Designing a minibinder for a PRC-barrel domain protein

A lone cysteine sits on a strand near the C-terminus of the target, a PRC-barrel domain-containing protein from Eubacteriales, among hydrophobic side chains fringed by glutamates. All structures and binding outcomes described here are predicted, not measured.

The target sequence is: MRRMRDIVRLPVIDLNSGERLGWVKDILYNEKDNTVSGIIVEKDSLLTHPLEDMSRDDIVSFGKDSLAVKNPEGKKISGASWSQKVGNKVFNGEGDIKGTIGDIYVDNTVQKVLGYEISDGLFADLMKGREAVFEENILCESQDVVVIEGGSLS

The starting design, a 92-residue minibinder, is: SLTKKERLRAALRFLKKNFANAPILTFFFSFDGKPARVTIEGSNVKIESNQMNEEDLREFVRIFIEAMREEGWNVTPELLRGILEGLAEAIQ

That cysteine is C140. The binder's first helix lies across target L139, C140 and a patch around F91 and V147. Its first strand runs alongside target C140 to S142, and its later strands face the loop carrying target K32. Each mutant is built on, and compared with, the best so far, which is the working design.

The first mutant, L15I, comes out far behind in the prediction. L15, in the binder's first helix, has no steady contact with the target, yet the mutant cannot be placed confidently. The contacts do not explain this; perhaps beta-branched isoleucine disturbs the helix or its packing.

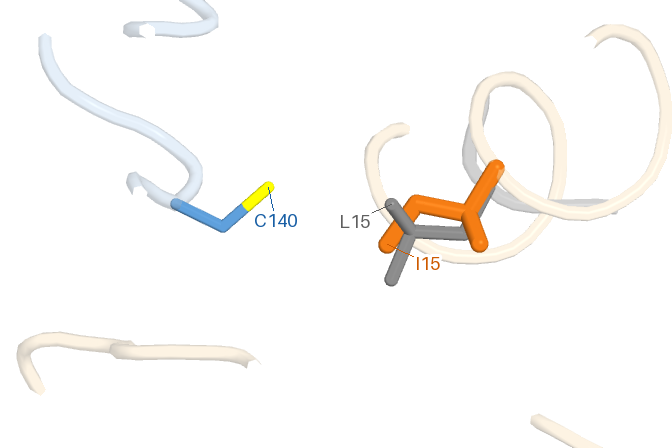
L15I near target C140, with the old side chain gray, the new one orange and target residues blue. The close-ups each come from a single predicted structure, whose polar contacts are dashed; the description keeps to bonds found in a majority of the models.

F28G also falls far behind. On the binder's first strand, F28 rests against target E31 and K32 and makes a backbone hydrogen bond with E141. No reliable complex emerges with glycine, whose flexibility probably loosens the strand that presents this bond.

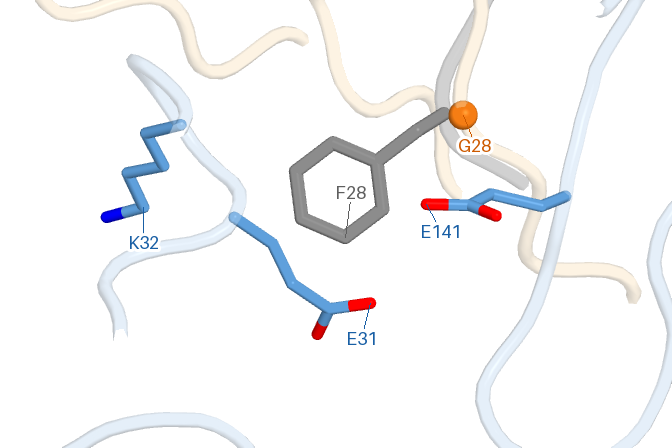
F28G beside target E31, K32 and E141.

A11G, F14I and F29L together finish far behind, with an uncertain pose. Binder A11 normally covers target L139 and C140, F29 also meets C140, and F14 lies on F91, G95, V145 and V147. Shrinking all three plausibly hollows out the hydrophobic interface, though their effects cannot be separated.

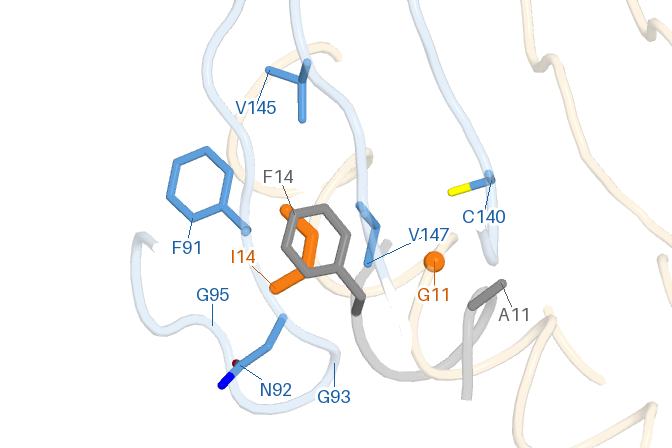
F14I and A11G with target F91, C140, V145 and V147.

The prediction puts R7K, F14L and F19L far behind as well. Binder R7 hydrogen-bonds to the backbone of target E136 and I138, leans on L139 and pairs with E149, while binder F19 only grazes V145. The pose becomes unreliable, and losing either the arginine or the F14 ring could be responsible.

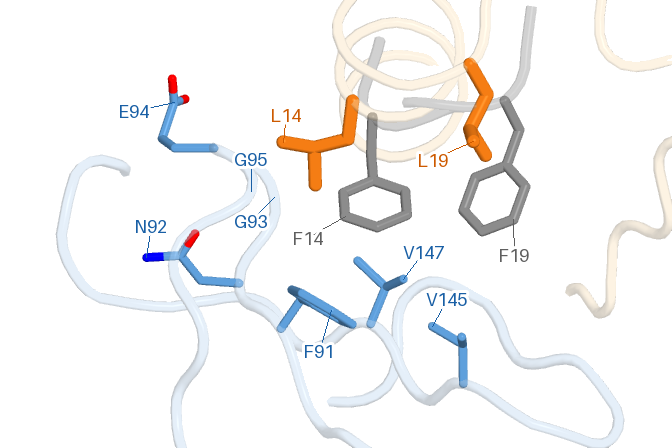
F14L and F19L near target F91, G95, V145 and V147.

With A11V, F14I and P35Q, the mutant comes out far behind and has no convincing placement. Beta-branched residues enter the helix over target C140 and the F91 patch, and the second strand loses the proline that touches target K32. Any of these might contribute.

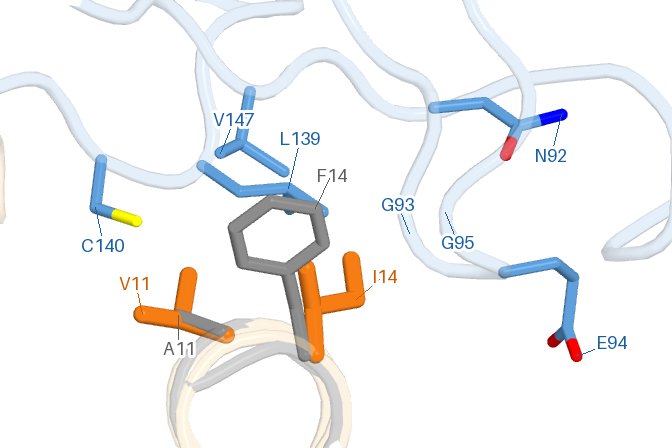
F14I and A11V facing target G95, L139, C140 and V147.

A10Y, R13F and N18K land far behind in the prediction. These helix positions are peripheral: A10 brushes target G93 and L139, R13 brushes E94, and N18 has no steady partner. The new rings may crowd the rim, but without a dependable model of the complex that remains a guess.

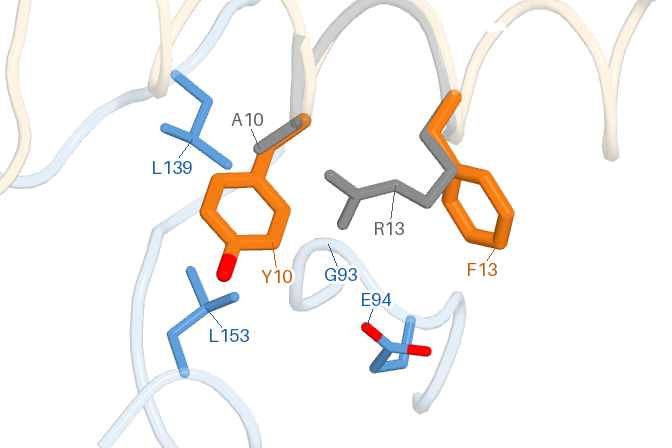
A10Y and R13F near target G93, E94 and L139.

Combining L2H, G33Y and P35N leaves the mutant far behind, again without a settled pose. Beforehand, binder L2 just reaches target E149, P35 touches K32, and G33 makes no lasting contact. Such modest contacts explain little; possibly the binder's loop needs glycine's flexibility.

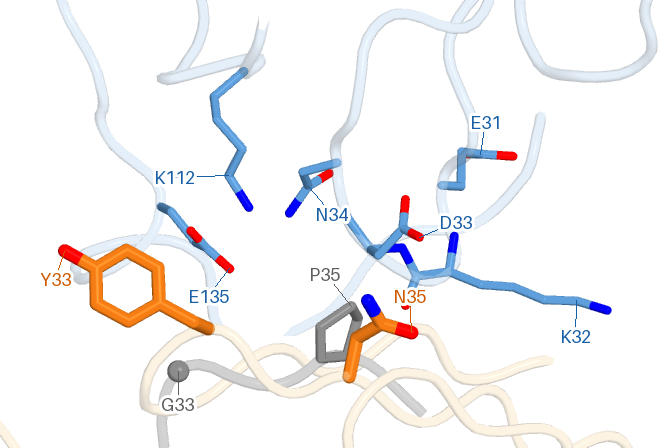
P35N and G33Y with target K32, D33, K112 and E135.

F28T comes out ahead in the prediction and becomes the working design. Threonine gives up the ring's packing against target E31 and K32 but keeps the backbone bond to E141. Since threonine and phenylalanine both suit strands and glycine does not, holding the backbone extended seems to matter more here than bulk.

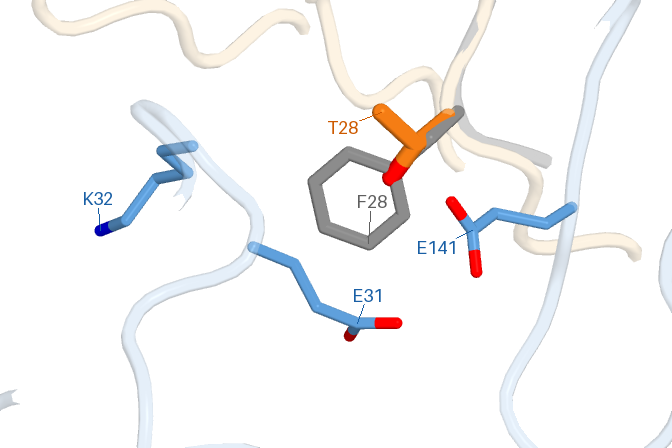
F28T alongside target E31, K32 and E141.

P35R moves far ahead and is carried forward. Where proline only touches target K32, arginine keeps that contact, hydrogen-bonds to the E31 backbone and forms salt bridges with E135 and E141. Its reach and positive charge appear well matched to this acidic rim, and removing proline may also ease the binder's second strand.

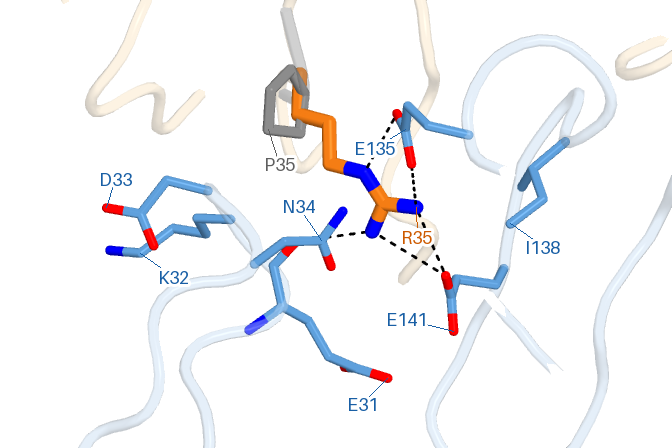
P35R among target E31, K32, E135 and E141.

T28V, S30P and S49T together come out ahead, and all three join the working design. V28 keeps the backbone bond to target E141 and restores packing on E31. P30 trades serine's hydrogen bonds, to target E135 and the L139 backbone, for packing against E135 and I138. Position 49 has no steady target contact either way. Elsewhere, binder A10 and A11 settle onto L139, while binder E48 loses its salt bridge to K32. Closer packing may outweigh the lost polar bonds, but no single substitution can take the credit.

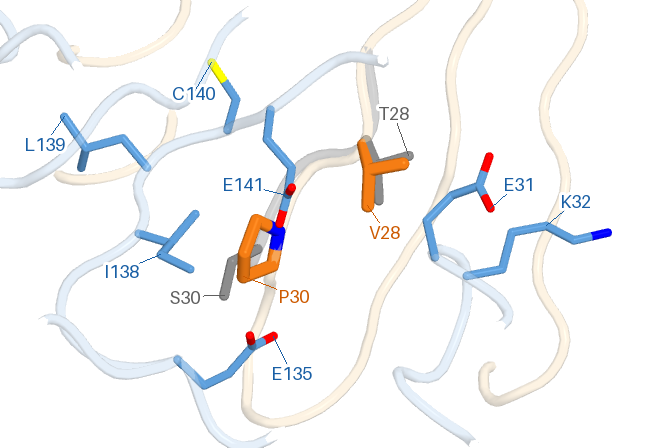
S30P and T28V with target E31, E135, I138 and E141.

A11K drops far behind in the prediction. The alanine methyl sits against target L139 and C140, and with lysine there the binder finds no reliable fit. A long, charged side chain probably has neither room nor a partner in this nonpolar spot.

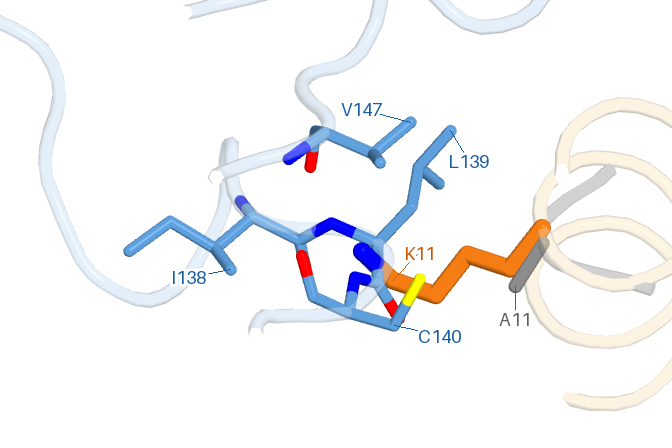
A11K facing target I138, L139, C140 and V147.

The mutant with F27N, V28K and N50Y ends up far behind, its placement uncertain. In the working design, F27 lies along target C140, E141 and S142, V28 pairs with E141, and N50 packs against K32 and D33 and hydrogen-bonds to the latter. Lost aromatic packing is one plausible cause among several.

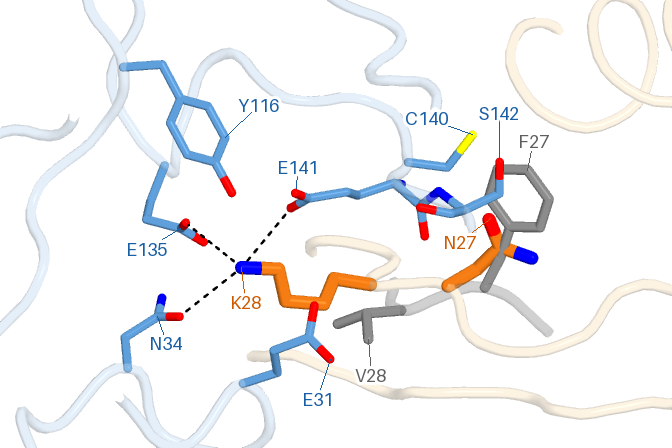
V28K and F27N near target E31, C140, E141 and S142.

R37M comes out about level and is not kept. Methionine still rests on target K32, as arginine does, but removes the close approach of like charges, and binder E48 regains its salt bridge to K32. The tidier electrostatics bring no clear predicted gain, perhaps because water screens these charges.

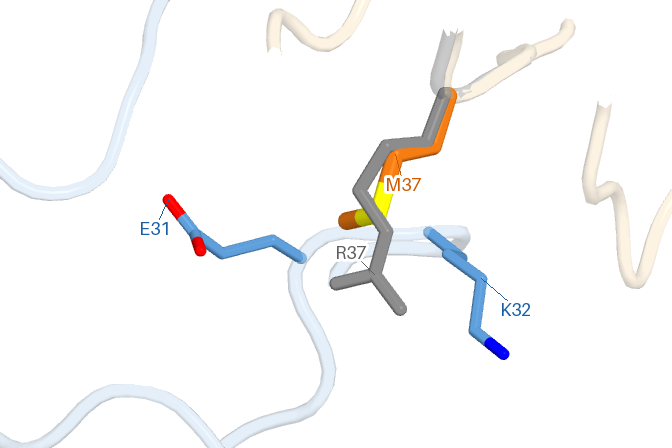
R37M beside target E31 and K32.

L2A also draws level, so leucine stays. Alanine loses the packing against target E149, which suggests that this contact at the binder's N-terminus contributes little.

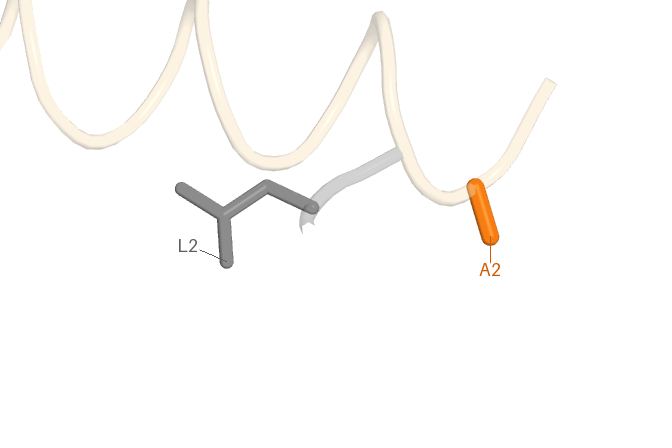
L2A, with no target residue close enough to be drawn.

A11G alone is roughly even in the prediction, and the working design stands. Glycine only skims target L139 and C140, while binder F27 gains contact with V145, possibly compensating. The methyl therefore looks dispensable here, although the earlier triple mutant containing A11G had a different background.

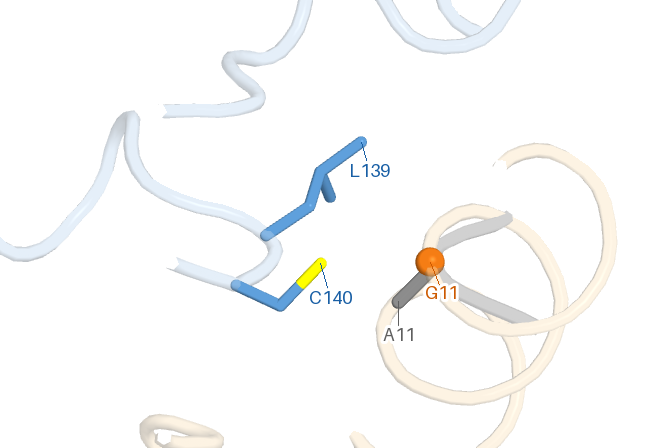
A11G opposite target L139 and C140.

L2A, F14M and F27N come out behind. M14 still reaches target F91, G93 and V147 but lets go of G95 and V145, and N27 scarcely meets the C140 to S142 stretch. Binder L15 gains contact with C140, A10 loses its packing on L139, and A2 only brushes E149. Because L2A alone is neutral, the cost probably comes from losing one or both rings.

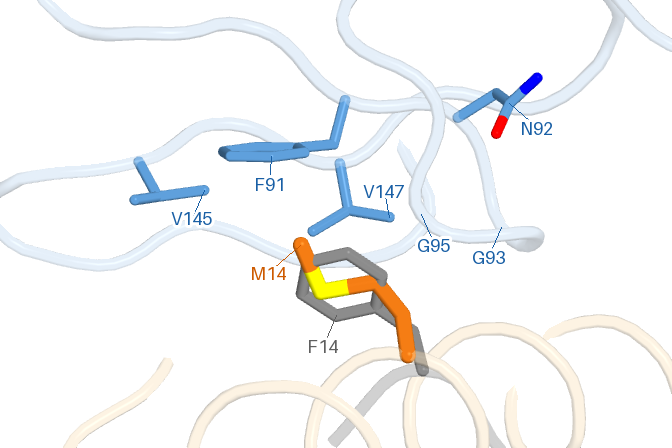
F14M against target F91, G93, G95, V145 and V147.

R7K, N18F and Q51E finish about level and are not adopted. K7 retains the hydrogen bond to the target E136 backbone and the packing on L139, but loses I138 and E149. F18 packs against target E94 and G95, where asparagine only grazes G95, while binder K17 loses its bond to the E94 backbone. E51 touches target D33 just as glutamine does. Gains and losses may cancel, or each may be small.

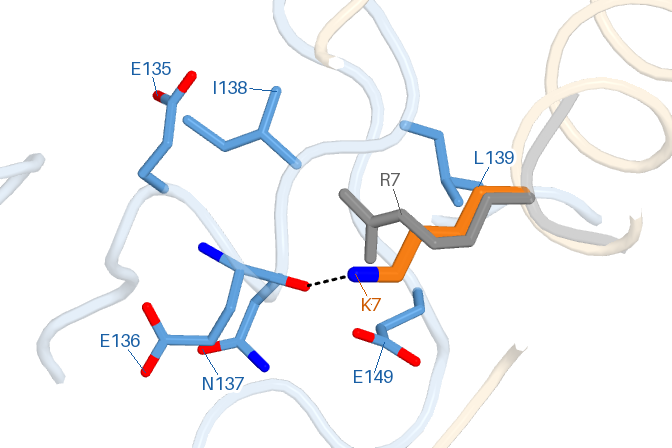
R7K with target E136, I138, L139 and E149.

The best design overall carries F28V, S30P, P35R and S49T relative to the start, and comes out far ahead of it in the prediction, with a confidently modelled interface. Its sequence is: SLTKKERLRAALRFLKKNFANAPILTFVFPFDGKRARVTIEGSNVKIETNQMNEEDLREFVRIFIEAMREEGWNVTPELLRGILEGLAEAIQ

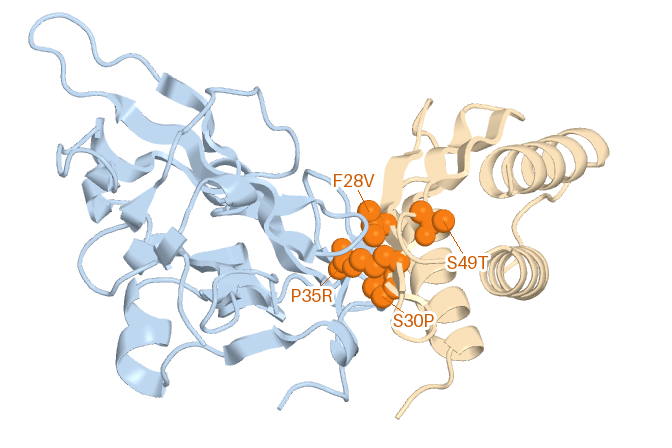
The final complex, with the target pale blue, the binder pale orange and side chains that differ from the start as orange spheres.

Against this target, the predictions favor a binder that covers the hydrophobic center and pairs a strand with the backbone at E141. Phenylalanines at binder positions 14 and 27 appear best suited to the F91 patch and the C140 strand, supported by F29, although these are only changed in combination. Position 11 should stay small, as alanine or glycine. Position 28 wants a good strand former such as threonine or valine, and proline at 30 fits alongside that valine.

At the rim, the clearest preference is for arginine at binder position 35, reaching target E135 and E141. Position 7 presents a basic side chain to the target backbone at E136, with lysine tolerated in one combination, while positions 2 and 37 allow some latitude. The predictions disfavor glycine at 28, lysine at 11, isoleucine at 15, and combinations that strip aromatic rings from the center of the interface.